# Side-chain replacements in a minibinder against a Lactobacillus Txe/YoeB toxin

A surface rich in arginine and lysine poses a chemical problem: its charged groups are costly to remove from water, while the hydrocarbon stems beneath them offer nonpolar contact. The site studied here, on a Txe/YoeB family addiction module toxin from Lactobacillus, combined such residues with a histidine and exposed loop backbone.

Target sequence: MDLIWTDRAWNEYLTWYSKGESKIVKRINKLIEDIKRHPYTGIGRPEGMQKDSQHRWARRVTHSDRLVYCIEDHRLVIYSCMTHYEGFKNDK

Starting 92-residue minibinder: QTPIEKLAAKGSNSLDSILKAMWFTAVDIATEASEKSGVDPAAVENVGWDQYDKAAAEAKKIDFKSPAEALDFVKKFEARVKREVKLFVESQ

In silico complex, binder last:
């Protein structure tokens, strides 16, 4: 399954790395591997984003950050990995 | 360095530092337990996060007056997660 990063997601991933947050980077990598095996079950308490037109899902990265993704034509698209999870105010 | 050791070294009593320490404490306990037992990692993680959700709600109501008070809270949380994860794994 091909892995695709949006510009936002890639910049957020690089930001975690540049801040020296190696534990967060390793967590994201583990989540991505798990998604490839079973996209909608597994670690990180996968949750479908209700009524989302892009059918996106989220998995837990930190206490406040989520990995937002979808599966499209057998491709894993990562939309973000530094999402402030306070009721989805800016999750689009 | 464990999340509790990192919190202790930082000397912080901020809510964000406490929540982050508890999050990764729960993840670490669940990961170790699932690897040793072979129990489904997602199920074990969920046990830890149920405890995290309760402790986080409590923490948001507390005015932590010192790093020592913050550290004590996280250590009590760690003990609770270890107990609940052990009970869950043994029940499988």
């Amino acid at each position: 399954m091909d892995l695709i990063w949006t510009d936002r997601a890639w910049n957020e991933y690089l930001t975690w790395y540049s801040k020296g947050e190696s534990k967060i980077v390793k967590r994201i990598n583990k989540l991505i591997e798990d998604i490839k095996r079973h996209p909608y079950t597994g670690i990180g308490r996968p949750e479908g984003m209700q009524k989302d037109s892009q059918h996106r899902w989220a998995r837990r990265v930190t206490h406040s950050d989520r990995l937002v993704y979808c599966i499209e034509d057998h491709r894993l698209v990562i939309y973000s990995c530094m999402t402030h999870y306070e009721g989805f105010k800016n999750d689009k | 360095q464990t999340p509790i050791e990192k919190l202790a070294a930082k000397g912080s009593n901020s809510l964000d530092s406490i929540l982050k320490a508890m999050w990764f404490t729960a993840v670490d306990i669940a990961t170790e337990a699932s690897e040793k037992s072979g129990v489904d990692p997602a199920a074990v993680e969920n046990v830890g996060w149920d405890q995290y959700d309760k402790a986080a709600a409590e923490a948001k109501k507390i005015d932590f007056k010192s790093p020592a008070e913050a550290l004590d809270f996280v250590k009590k949380f760690e003990a609770r997660v270890k107990r609940e994860v052990k009970l869950f794994v043994e029940s499988q």

All structures were computed, and every binding effect is a prediction rather than a measurement. The binder met the site through helices 2 and 3. Each variant carried replacements in the current lead, initially the starting design, and replaced residues always belong to the binder.

1. Lys20→Arg + Glu45→Pro altered both interface helices. Lys20 had contacted target Glu21 and His63, and Glu45 had engaged target Arg27, Ile43 and the Gly44 backbone. Next to the current lead, the variant was predicted to bind far worse. No reliable binding mode emerged, plausibly because proline removed a salt bridge and strained helix 3.

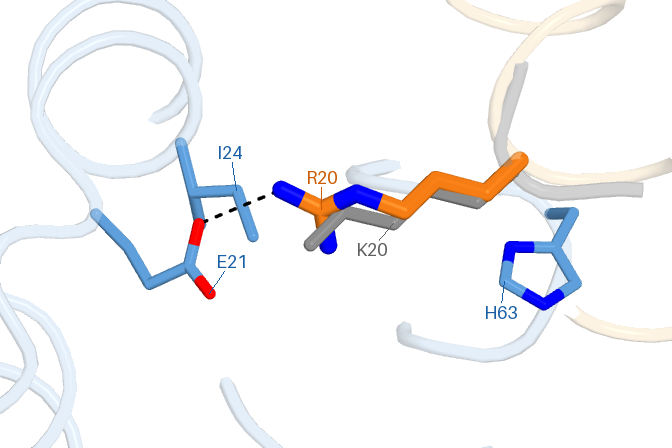
Lys20→Arg is shown with target Glu21, Ile24 and His63, the old side chain in gray, the new in orange and target residues in blue. These views use one predicted model apiece and draw its polar contacts as dashes; the discussion ignores those that don't recur across predictions.

2. In Leu19→Asn + Asp50→Gln, the leucine had rested against target His63 and the aspartate had formed a salt bridge with target Arg45. For predicted binding, the pair was neutral. Asn19 kept the histidine contact, whereas Gln50 found no lasting partner, suggesting that this salt bridge was dispensable.

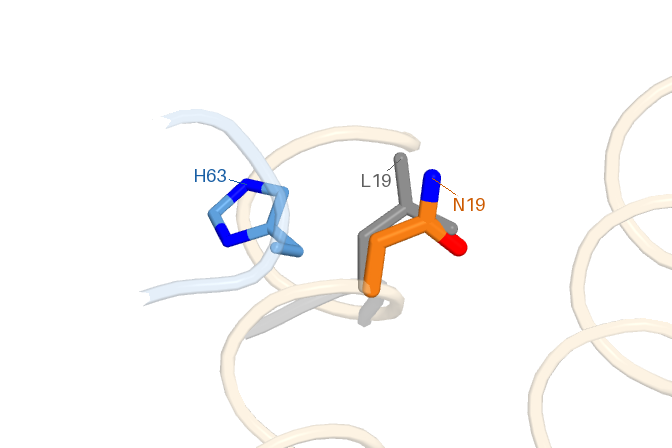
Leu19→Asn is shown beside target His63.

3. Lys20→Arg + Trp23→Met replaced the lysine paired with target Glu21 and a tryptophan that lay across target Arg60 to His63, hydrogen bonding to the Val61 backbone. The modelled binder far outperformed the current lead and took its place. Arg20 preserved the lysine's contacts, and Met23 touched only target Thr62 and His63. Binder Val27 and Tyr52 newly reached target Arg27 and His63, respectively, while binder Phe24 lost target Thr62 and binder Trp49 lost target Gly44. The slimmer methionine may have let the helices settle differently, though neither replacement was tested alone.

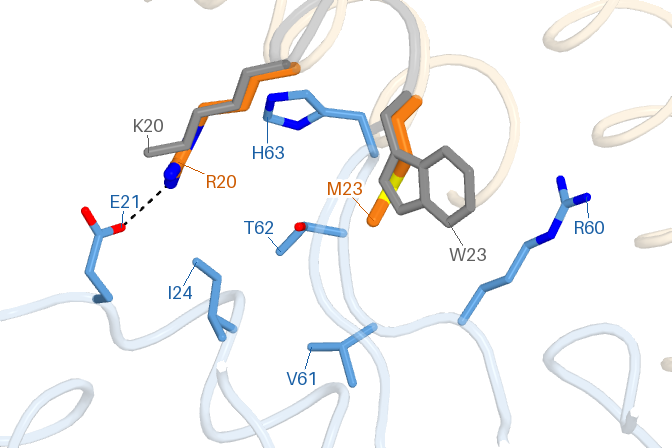
Lys20→Arg + Trp23→Met is shown with target Glu21, Ile24 and Arg60 to His63.

4. Met23→Lys put a charge where methionine had touched target Thr62 and His63. Predicted binding was far worse than for the current lead. Lys23 kept those contacts and hydrogen bonded to the target Val61 backbone, but sat near target Arg27, and binder Tyr52 lost target His63. Repulsion between like charges probably outweighed the added bond.

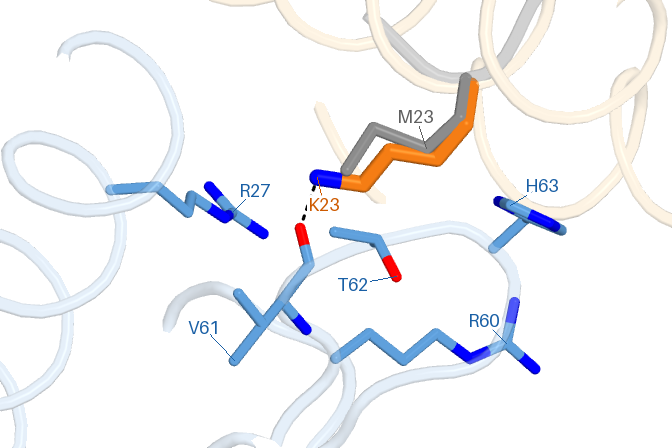
Met23→Lys is shown with target Arg27, Val61, Thr62 and His63.

5. Phe24→Gln + Glu45→Asn removed a ring lying against target Lys23 and Ile24 and the carboxylate paired with target Arg27. The combination was strongly detrimental to predicted binding. The binder could not be placed with confidence, and the loss of either nonpolar contact or charge pairing could have been responsible.

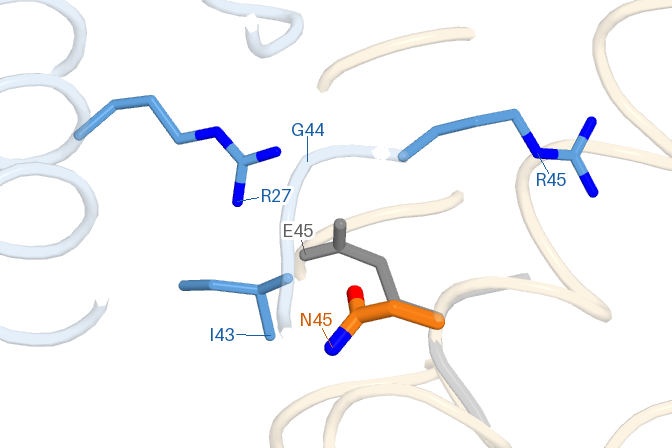
Glu45→Asn is overlaid on the earlier design's pose, with target Arg27, Ile43, Gly44 and Arg45.

6. Phe24→Tyr added a hydroxyl to the ring beside target Lys23 and Ile24. In the prediction, this binder underperformed the current lead. Tyr24 kept the same partners, so the contacts did not explain the loss, although partial burial of the hydroxyl was one possibility.

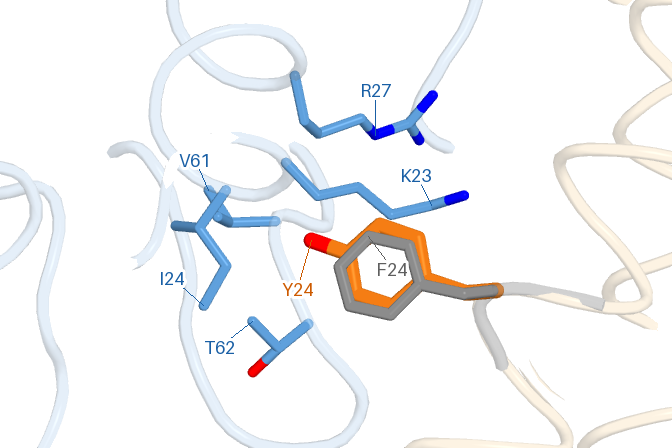
Phe24→Tyr is shown with target Lys23, Ile24 and Thr62.

7. Pro41→Leu + Ala42→Thr changed a proline that grazed target Ile43 and an alanine set against target Gly42. The variant was predicted to bind about as well as the current lead. Leu41 met target Ile43 more fully, Thr42 added a hydrogen bond to that residue's backbone, and binder Phe24 regained target Thr62. Losses may have offset these gains: binder Asn46 gave up its hydrogen bond to target Arg45, and binder Tyr52 left target His63.

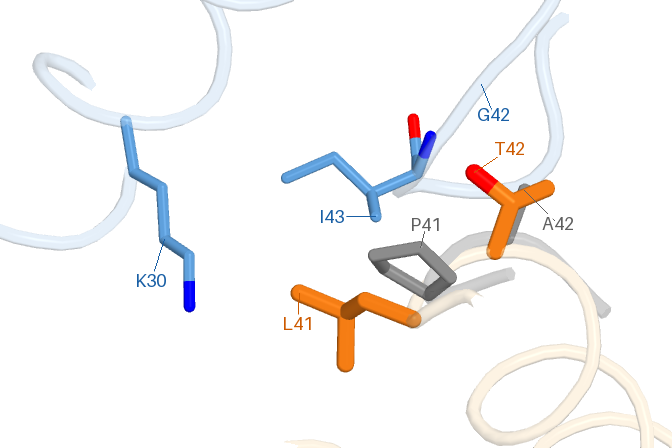
Pro41→Leu + Ala42→Thr is shown with target Lys30, Gly42 and Ile43.

8. Glu45→Val + Asp50→Trp replaced the acids paired with target Arg27 and Arg45, respectively. For computed binding, the change was highly detrimental. No dependable complex was obtained. Since position 50 had tolerated losing its charge, removal of Glu45 was the likelier cause, though tryptophan's bulk may have contributed.

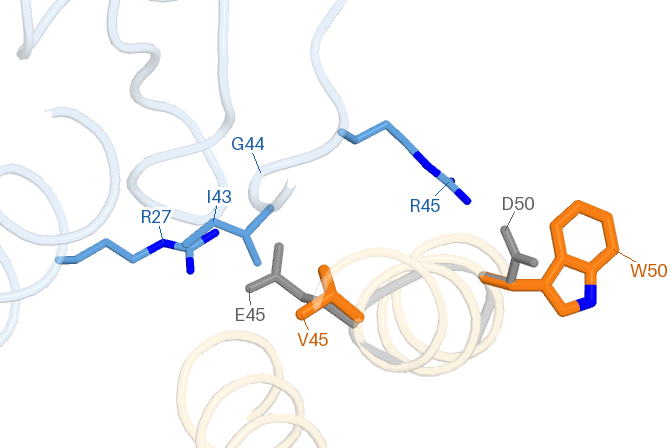
Glu45→Val + Asp50→Trp is overlaid on the earlier design's pose, with target Arg27, Ile43, Gly44 and Arg45.

9. In Asn46→Val + Asp53→Leu, the asparagine had hydrogen bonded to target Arg45, and the aspartate had bridged target Arg45 and Arg60. The binder was predicted to fall far short of the current lead. Its placement became uncertain, perhaps because nonpolar side chains could not compensate the arginines for lost water.

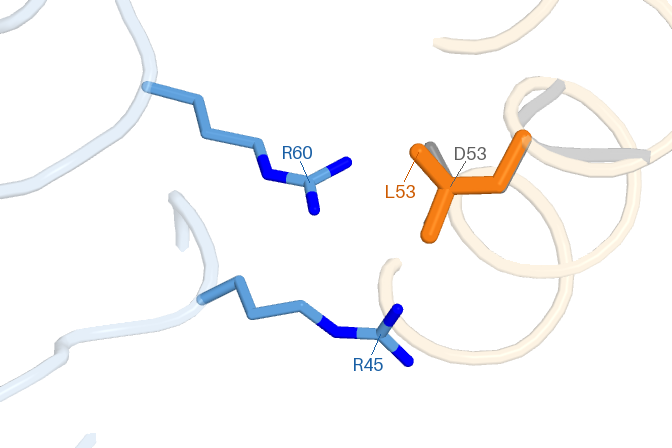
Asp53→Leu is overlaid on the earlier design's pose, with target Arg45 and Arg60.

10. Trp49→Phe shrank the aromatic group lying against target Arg45 and Arg60. This variant was predicted to bind better and became the current lead. Phe49 retained both arginines and added target Gly44, while binder Phe24 recovered target Thr62. A less bulky nonpolar side chain probably fitted more easily here.

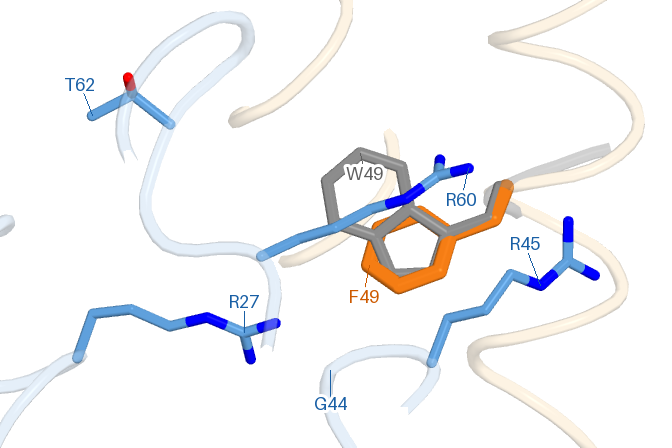
Trp49→Phe is shown with target Gly44, Arg45, Arg60 and Thr62.

11. Phe49→Leu exchanged the ring touching target Gly44, Arg45 and Arg60 for an aliphatic group. The predicted effect on binding was neutral. Leu49 kept only target Arg45, but binder Met23 reached target Arg60, possibly compensating. Aromaticity thus appeared unnecessary, although Phe49 stayed in the current lead.

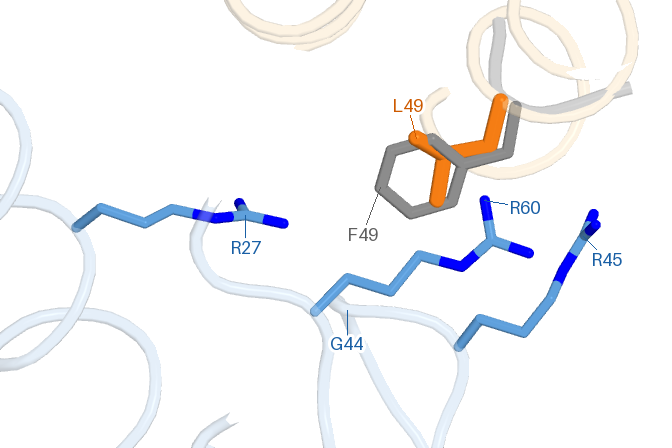
Phe49→Leu is shown with target Arg27, Gly44, Arg45 and Arg60.

12. Phe49→Leu + Ala68→Ser removed the same ring and changed a helix 4 alanine that had no persistent target contact. The modelled binder performed like the current lead. The contact shifts of variant 11 recurred, and Ser68 did not engage the target, which probably explained its lack of effect.

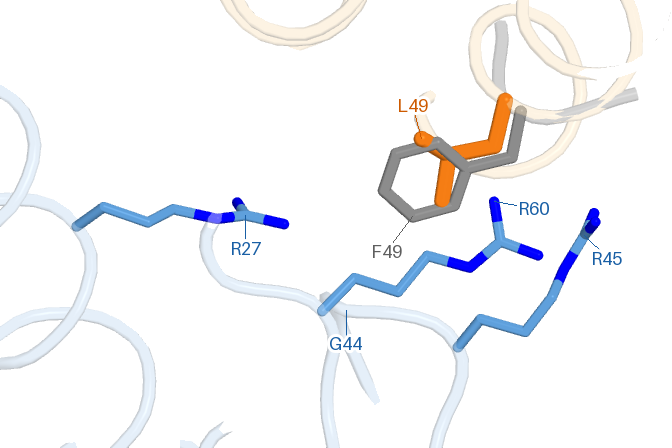
Phe49→Leu is shown in this variant with target Gly44, Arg45 and Arg60.

13. Pro3→Asn + Pro41→Ala replaced prolines in helices 1 and 3 that brushed target Lys23 and Ile43, respectively. The variant was expected to bind about as well as the current lead. Both new residues remained marginal contacts, suggesting that these positions contributed little.

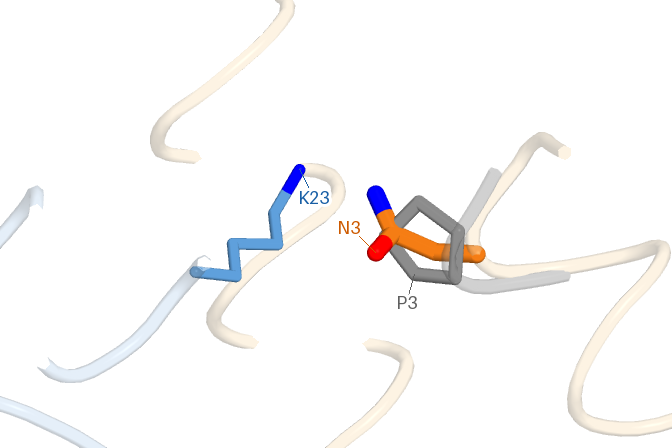
Pro3→Asn is shown beside target Lys23.

14. Asp16→Glu + Phe49→Leu lengthened an acid hydrogen bonded to target His63 and again removed the ring beside target Gly44, Arg45 and Arg60. In terms of computed binding, the pair was neutral. Glu16 kept the bond and also lay against the histidine, apparently to little advantage, while Leu49 behaved as before.

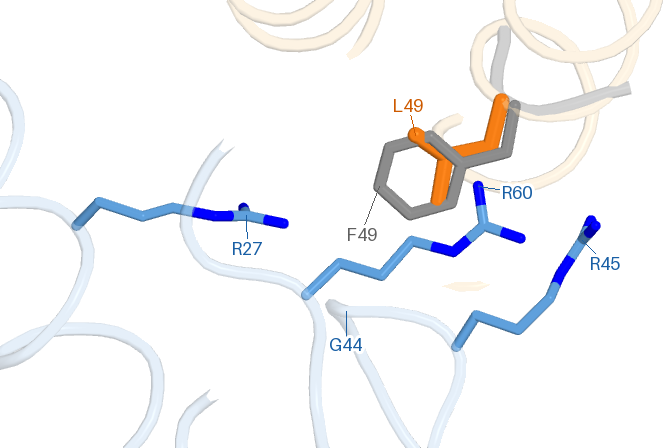
Phe49→Leu is drawn among target Arg27, Gly44, Arg45 and Arg60.

15. Asp16→Tyr substituted an aromatic ring for the acid bonded to target His63. The binder's predicted performance matched that of the current lead. Tyr16 leaned on the histidine without a hydrogen bond, so either that bond mattered little or the ring contact made up for it.

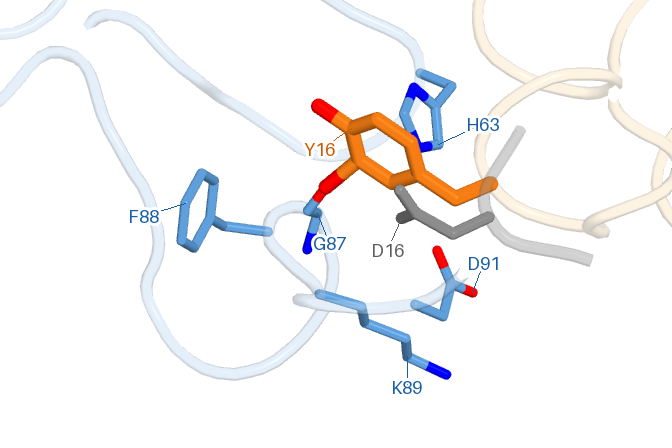
Asp16→Tyr is shown with target His63, Gly87, Phe88, Lys89 and Asp91.

16. Asp16→Glu + Arg20→His changed neighbours of target His63, of which Arg20 also formed a salt bridge with target Glu21. Relative to the current lead, modelled binding was about equal. Glu16 behaved as in variant 14, and His20 touched target Ile24 and His63 without the salt bridge, which therefore seemed replaceable in this setting.

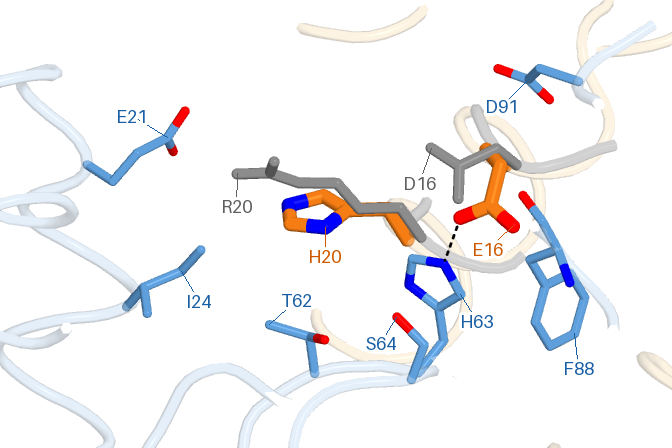
Asp16→Glu + Arg20→His is shown with target Glu21, Ile24 and His63.

17. Asp16→His + Asp53→Gln replaced the acid bonded to target His63 and the acid bridging target Arg45 and Arg60. The pair was strongly detrimental to predicted binding. No well-defined arrangement was found. Because position 16 had accepted other side chains, the lost charge at 53 was the more probable cause.

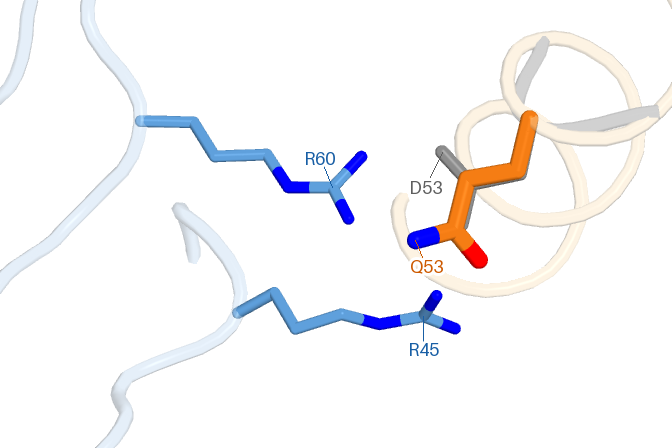
Asp53→Gln is overlaid on the earlier design's pose, with target Arg45 and Arg60.

18. In Arg20→Lys + Tyr52→Glu, both original residues had touched target His63, and the arginine had paired with target Glu21. The modelled binder greatly underperformed the current lead. Lys20 kept only the salt bridge, and Glu52 had no stable partner. Binder Met23, Val27 and Phe49 lost target His63, Arg27 and Gly44, respectively. Weaker packing around the histidine may have loosened the wider interface, though the replacements' effects could not be separated.

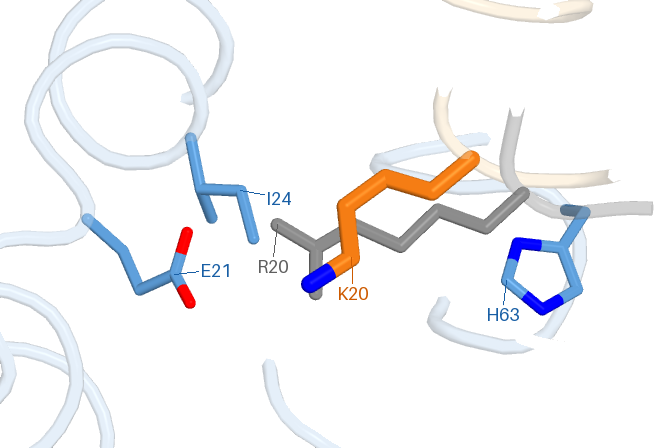
Arg20→Lys is shown with target Glu21, Ile24 and His63.

The best design overall was variant 10, carrying Lys20→Arg + Trp23→Met + Trp49→Phe. It was predicted to bind far better than the starting design, and its interface was modelled with confidence.

Final sequence: QTPIEKLAAKGSNSLDSILRAMMFTAVDIATEASEKSGVDPAAVENVGFDQYDKAAAEAKKIDFKSPAEALDFVKKFEARVKREVKLFVESQ

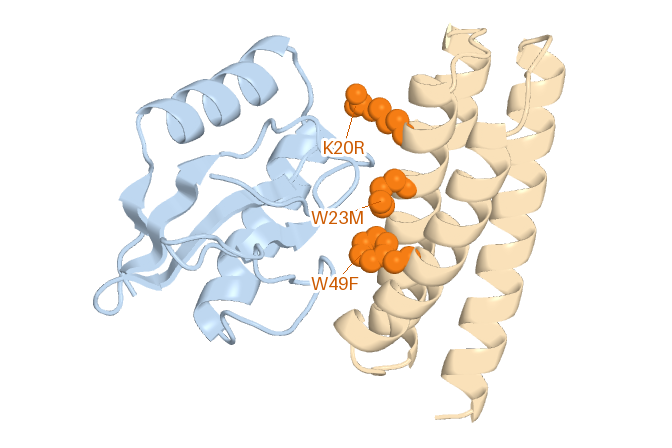
The final complex is shown with the target in pale blue, the binder in pale orange and side chains that differ from the start as orange spheres.

The predictions favored a binder that meets the target's arginines with acids on helix 3, particularly Glu45 facing target Arg27 and Asp53 facing target Arg45 and Arg60. Every variant lacking either fared far worse, although each carried a second replacement. Binder Asn46 also bonded to target Arg45, and binder Asp28 paired with target Lys23, but their individual importance was not established.

Alongside these charges, the models favored moderately sized nonpolar binder residues: methionine at 23, phenylalanine at 24, and phenylalanine or leucine at 49, with Arg20 and Tyr52 helping to enclose target His63. Binder positions 3, 16, 19, 41, 42, 50 and 68 each tolerated some change. The predictions argued against a positive charge at 23, a ring hydroxyl at 24, tryptophan's bulk at 49, loss of packing around the target histidine, and removal of the acids at binder positions 45 and 53.